Mutating a nanobody against a Caulobacter DUF3833 protein

The target was a DUF3833 domain-containing protein from Caulobacter.

Target sequence: MIWRRGERAHVDGDSFEPARLFRPESFFLGRTEGWGVAKGPFGQIVRRCRIHTEGRLDEAYQALHLDELFVWDDGGQEEWRWAMRRGMDGRYAAAEALVGSGIEGRYDGCDYVLSFLRPVQPKGPRFRFVTRFTLLAPDVAMKSVRLSLFGAPIASMVAFHRQID

Starting nanobody, numbered sequentially along the chain: QVQLQESGGGLVQAGGSLRLSCAKSGRTFSRYTMGWFRQAPGKEREFVAAISSNFGIANYADSVKGRFTILRDKGMNTAYLQMNSLEPEDTAVYYCAAWGYSSDDSGWEFFWGQGTQVTVSS

A model of the two together, with the target as the first chain:
Amino acid sequence: MIWRRGERAHVDGDSFEPARLFRPESFFLGRTEGWGVAKGPFGQIVRRCRIHTEGRLDEAYQALHLDELFVWDDGGQEEWRWAMRRGMDGRYAAAEALVGSGIEGRYDGCDYVLSFLRPVQPKGPRFRFVTRFTLLAPDVAMKSVRLSLFGAPIASMVAFHRQID
Amino acid sequence: QVQLQESGGGLVQAGGSLRLSCAKSGRTFSRYTMGWFRQAPGKEREFVAAISSNFGIANYADSVKGRFTILRDKGMNTAYLQMNSLEPEDTAVYYCAAWGYSSDDSGWEFFWGQGTQVTVSS
């Protein structure tokens, strides 16, 4: 049996342009809101969250300072604080409170990817985080996060952010 | 605080079997995974097996697949590792681990047990 589609309605703004680079300093400047799910090592959803970000440019250092607040569906909250600066080659140097400086981002096609070691608890083991940002629309991005330890998948997260300036 | 206590380690001849137990006590997680890692002398710690809290879904390292089985009790506070067809290369300290999201908003947490020695003689 051949699958058949009806004719699609064309709505302005539904066309896809060529993929564009995700630029943290552009997307996260100002405020965003997000929705995410945290998953266990087998892909099962274990928690849901709202995410609020506020990015401010530090013009003296040409760095984006980004505050990220997670509000979990059980009432819990978690804050991450970032500083990000774009290098001459278009790569980003990043710092985070529990990692310190020296986090480097790279592009995989148009997606921006960060990889770093970080504890989740201040004195806990250091997990490998791999975070990927994909621009879906000028004001909408997807964020995926994978955590591993000694090569084992431990957890993951998928979130969508929208600029709200 | 969460505490994990392993038991069931010991000396066994190649081809034999052992069953490890890990009891979790302390604060409850909303949802968590329990698992086993091992560390042979002079090597990095490596993953062995993990089992989810609510679905009983298990995952295994390739080196133990088909020989080891991870199980969890009905109360979801104890995990077991049934180890069959043991080989000298399975000799290691076996560590229980538990991880997930805590109910008190500290975010992701991960806990190790103290370890139990498994020695497989030729």

Every structure and effect reported here came from a computer prediction of the interface, not from measurement.

The first round made D105→T + F110→L in the binder's CDR3 loop. D105 had rested on target G76, while F110 had packed against target P125, F127 and L149 and made a backbone hydrogen bond to Q121. The variant was predicted to be affinity-lowering, so the starting design remained the current lead. T105 found no steady partner, L110 kept only P125 and L149, and the binder shifted. Leucine may have been too small to replace the ring, though either mutation could have been responsible.

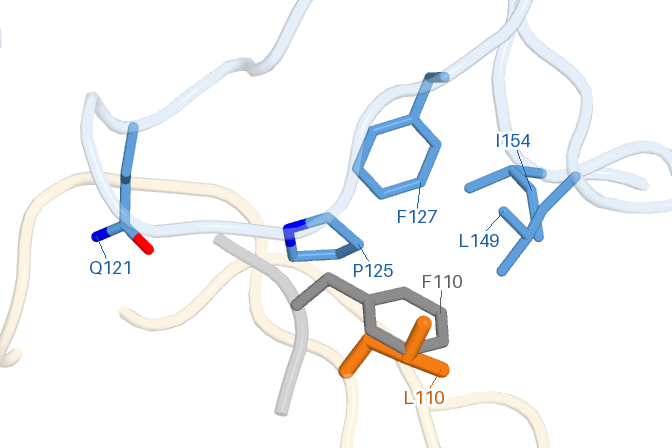
Binder F110→L near target P125, F127 and L149, with the old side chain gray, the new one orange and target residues blue. These views use one predicted model apiece and draw its polar contacts as dashes; the description keeps to bonds found in a majority of the models.

Round two tried S103→T + F110→Y, changing the same phenylalanine and a CDR3 serine that had grazed target D74. Predicted affinity went sharply down. The variant could not be placed reliably on the target, leaving no contacts to interpret. One possibility was that tyrosine's hydroxyl suited the nonpolar patch poorly.

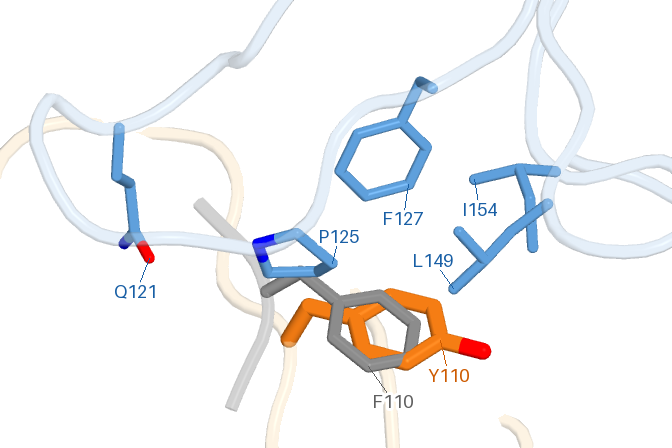
Binder F110→Y beside target Q121, P125, F127 and L149.

Round three moved to CDR1 with R31→N + T33→S. These residues had touched target V46 and P41, respectively. The pair made for a worse binder in the prediction. Both smaller side chains kept their partners, so the contacts did not explain the loss.

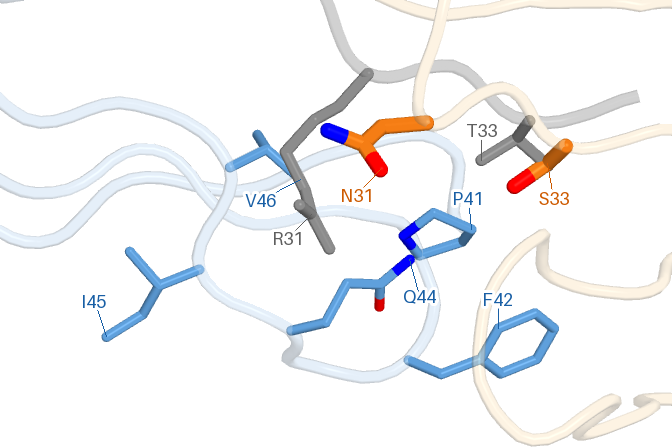
Binder R31→N + T33→S near target P41, F42 and V46.

Round four combined S52→K + Y101→L. In CDR2, S52 had lain against target F42, and in CDR3, Y101 had covered target A38, V46 and R47. The computed effect was to lower affinity. No dependable binding arrangement emerged. A long, charged lysine might have crowded F42, or leucine might have covered less surface than the tyrosine ring.

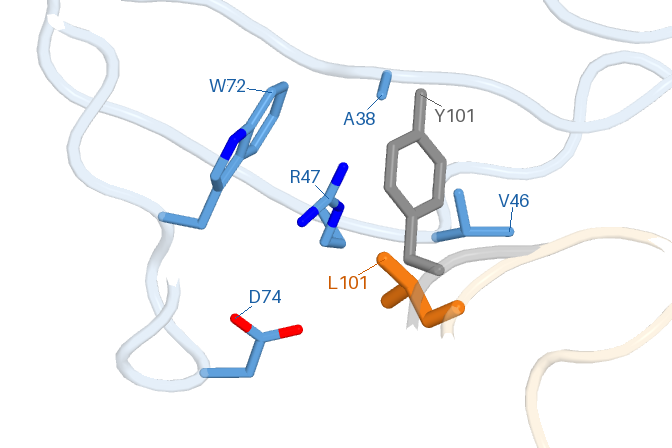
Binder Y101→L with target A38, V46, R47 and D74.

Round five made the single mutation N59→L, at a CDR2 position that had also touched target F42. Predicted affinity went up, and the variant became the current lead. L59 kept F42 and reached target P153 as well, while binder framework residue F47 gained a backbone-to-backbone hydrogen bond with target F150. A nonpolar side chain probably matched the phenylalanine and proline rings better than a polar amide had.

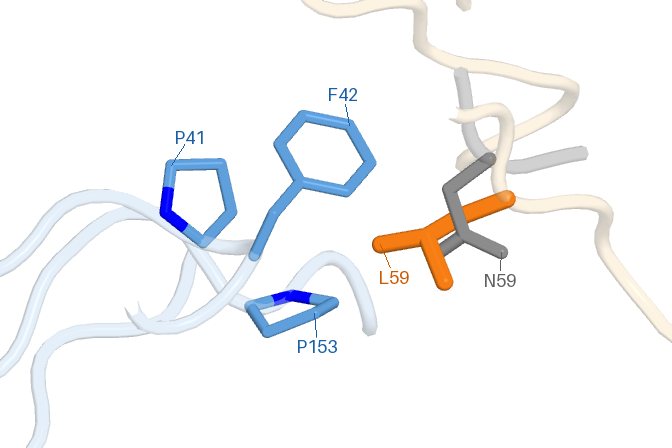
Binder N59→L beside target P41, F42 and P153.

Round six tested G107→M in CDR3, where the glycine had only brushed target R47. This made for an essentially unchanged binder in the model and was not kept. M107 made only marginal contact with target Q121. Elsewhere, binder Y101 gained a hydrogen bond to target D74, binder W99 lost one to the backbone of target I154, and binder W108 traded partners. These gains and losses may have cancelled.

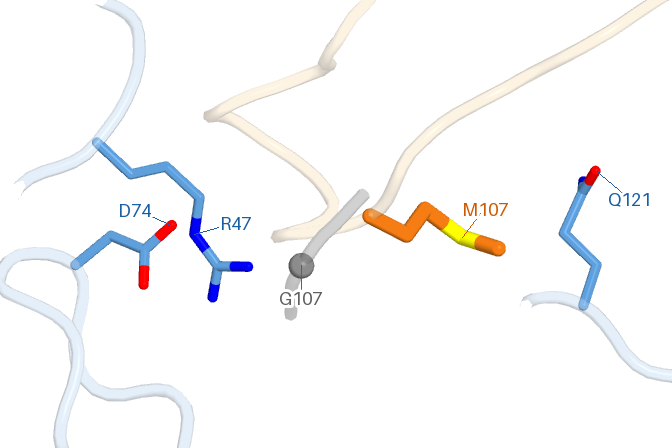
Binder G107→M near target R47, D74 and Q121.

Round seven introduced W108→Q + E109→L in CDR3. The tryptophan had packed against target V120, F127 and I154, and the glutamate against target Q121. The pair was predicted to be affinity-enhancing and joined L59 in the current lead. Q108 retained V120 and I154, and L109 stayed on Q121. Binder E44, F47 and S103 picked up target F150, G151 and D74, respectively, although W99 lost its bond to I154. Removing bulk or charge may have let the binder settle more closely, but neither mutation was tested alone.

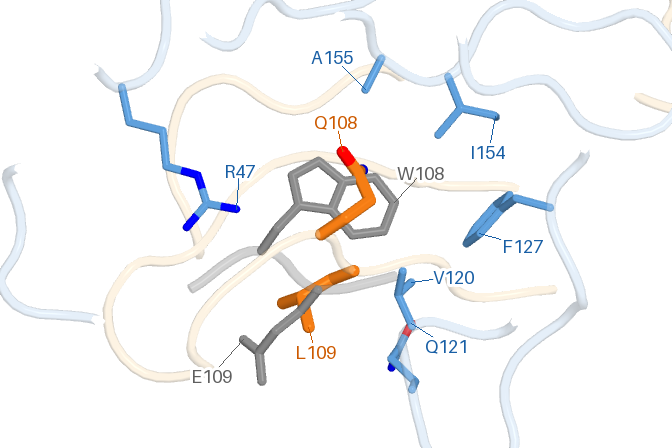
Binder W108→Q + E109→L among target V120, Q121, F127 and I154.

Round eight made S52→F + F55→L in CDR2. S52 had sat against target F42, and F55 had scarcely reached target Q44. Predicted affinity fell steeply, and the model gave no trustworthy placement. Together with round four, this suggested limited room at position 52, though both variants carried a second mutation.

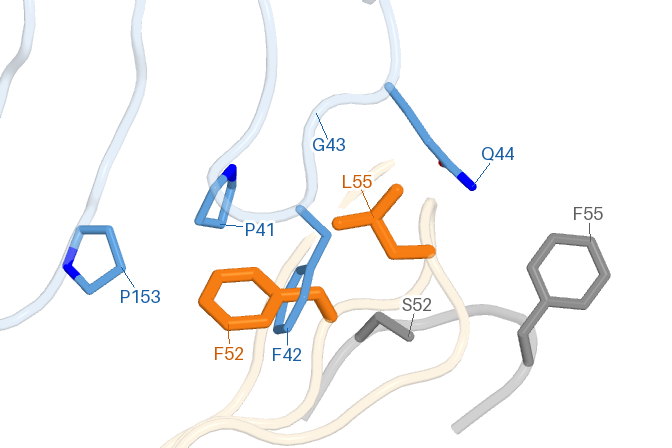
Binder S52→F + F55→L, laid onto the earlier design's pose, near target P41, F42 and Q44.

Round nine tried S103→R + S106→K in CDR3. S103 had packed against target D74, while S106 had lightly touched target R47 and E78. The pair made for a better predicted binder, and both were carried into the current lead. R103 stayed on D74, and K106 met target D74 and G76 and made a backbone hydrogen bond to R47. Binder F110 lost its bond to Q121. Positive charge plausibly suited the acidic target loop holding D73 and D74, although no salt bridge appeared and longer reach could also have helped.

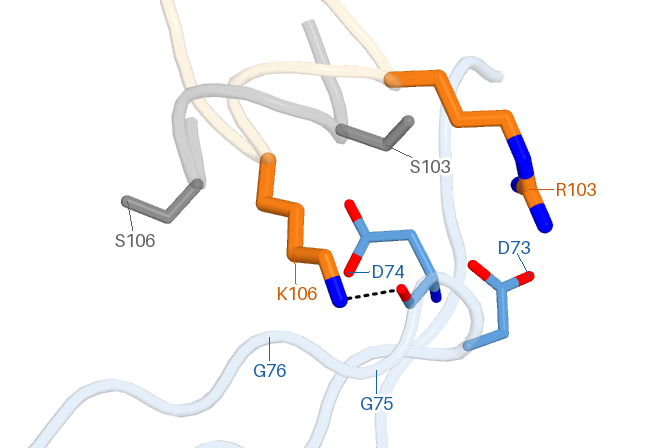
Binder S103→R + S106→K beside target D73, D74, G75 and G76.

Round ten paired I57→L + G107→M. In CDR2, I57 had leaned on target F42, and G107 had again just skimmed target R47. The variant was computed to be roughly affinity-preserving, and the current lead stood. L57 kept F42 and M107 packed against target Q121. Binder Y101 and F110 gained hydrogen bonds, while binder T33 lost F42. Added contacts evidently did not guarantee an improvement.

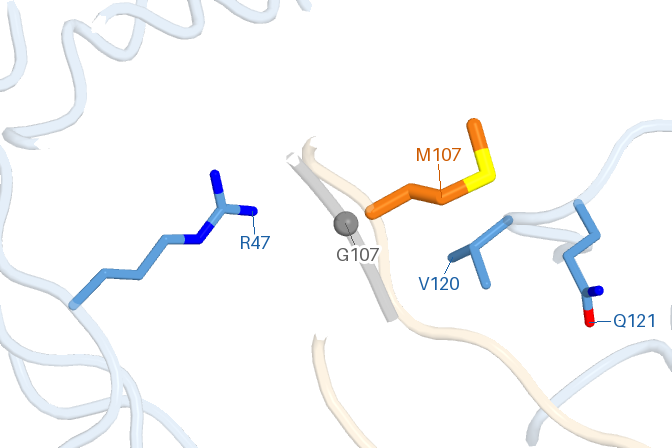
Binder G107→M with target R47, V120 and Q121.

Round eleven restored two starting residues with L59→N + Q108→W. L59 had touched target F42 and P153, and Q108 had by then rested on target F127 and I154. Predicted affinity went down. N59 lost P153, the tryptophan lay against target G40, V46 and A155 instead, and binder W99 lost a hydrogen bond to the P153 backbone. This agreed with round five on the value of leucine, but left the share of position 108 unresolved.

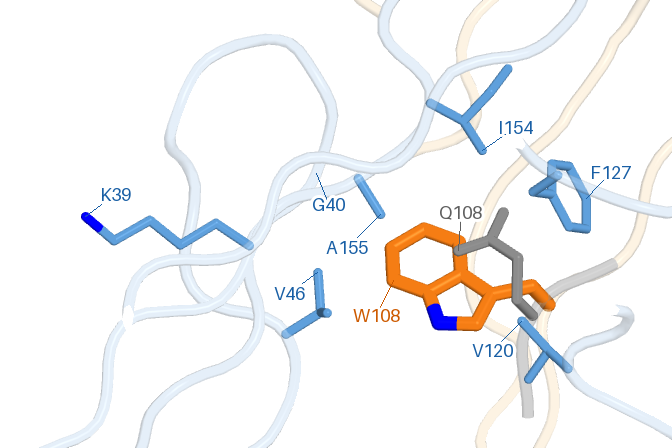
Binder Q108→W among target G40, V46, F127, I154 and A155.

Round twelve made F110→G alone. In the current lead, the ring had contacted target P125, F127, L149 and I154. The mutation made for a far worse binder in the prediction, with no reliable placement. Glycine removed the whole side chain and probably loosened the loop, pointing to F110 as a hydrophobic anchor.

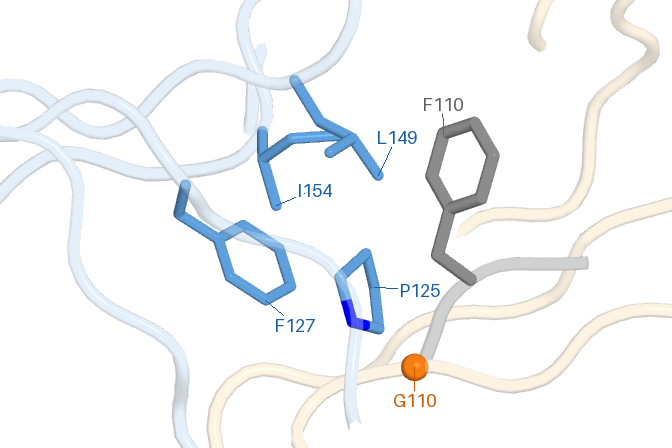
Binder F110→G beside target P125, F127, L149 and I154.

Round thirteen combined I51→R + F110→R, replacing that ring and a CDR2 isoleucine that had hardly touched target F42. The variant was predicted to be strongly affinity-lowering, and its position on the target was uncertain. Burying a charge among the nonpolar partners of F110 was likely costly, though R51 could also have disturbed the nanobody itself.

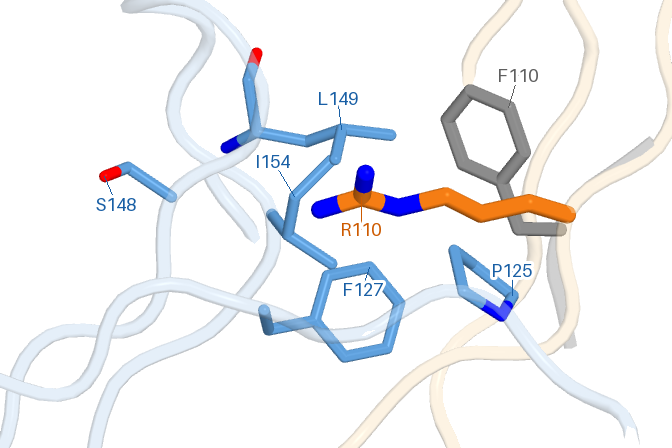
Binder F110→R, laid onto the earlier design's pose, near target P125, F127, L149 and I154.

Round fourteen tested I57→D + K106→L. I57 had touched target F42, and K106 had contacted target R47, D74 and G76. Predicted affinity stayed about level, so neither was adopted. D57 still met F42, L106 kept only D74, and binder Y101 gained a hydrogen bond to R47. Unless the two effects offset each other, both positions were tolerant, and the lysine's charge was not essential.

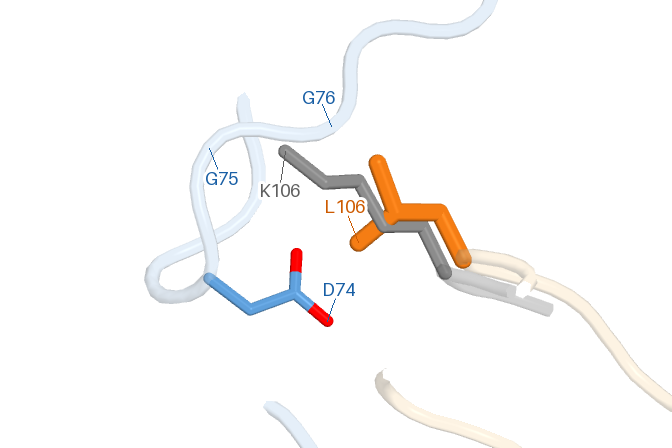
Binder K106→L beside target D74, G75 and G76.

Round fifteen made F110→Y alone, adding a hydroxyl to the ring that had packed against target P125, F127, L149 and I154. This made for a much worse predicted binder. Y110 kept P125 and F127 and hydrogen-bonded to target Q121, but lost L149 and I154. Binder R103 gained a salt bridge to target D73. The hydroxyl seemed to draw the ring out of its hydrophobic seat, a cost the new polar contacts did not repay.

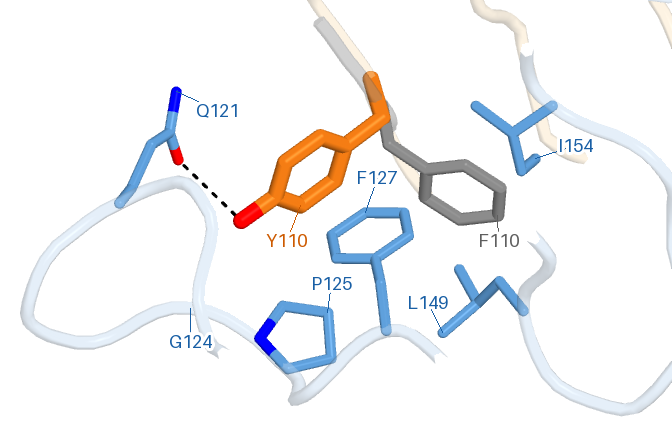
Binder F110→Y among target Q121, P125, F127, L149 and I154.

The best design was the lead from round nine, carrying N59→L + S103→R + S106→K + W108→Q + E109→L. It was predicted to bind far better than the start, with a confidently modelled interface.

Final sequence: QVQLQESGGGLVQAGGSLRLSCAKSGRTFSRYTMGWFRQAPGKEREFVAAISSNFGIALYADSVKGRFTILRDKGMNTAYLQMNSLEPEDTAVYYCAAWGYSRDDKGQLFFWGQGTQVTVSS

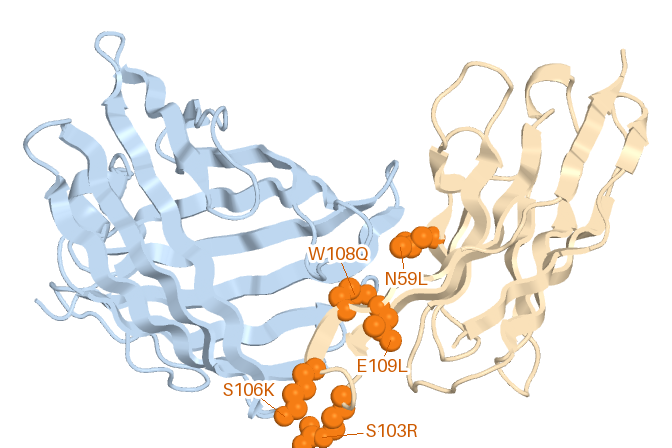
The final complex, with the target pale blue, the binder pale orange and side chains that differ from the start as orange spheres.

Above all, the predictions favored phenylalanine at binder position 110, against target P125, F127, L149 and I154. They also favored a nonpolar leucine at 59, spanning target F42 and P153. Glutamine at 108 with leucine at 109 helped as a pair, as did long, basic residues at 103 and 106 near target D74, although 106 appeared replaceable. Binder F37, E44, R45, F47, W99 and W112 covered the target stretch from L149 to I154 but were never varied.

The predictions argued against making binder position 110 smaller, charged or even slightly more polar. With less certainty, because the mutations came in pairs, they also disfavored bulk at 52, loss of the aromatic Y101 beside target V46 and R47, and shorter side chains at 31 and 33.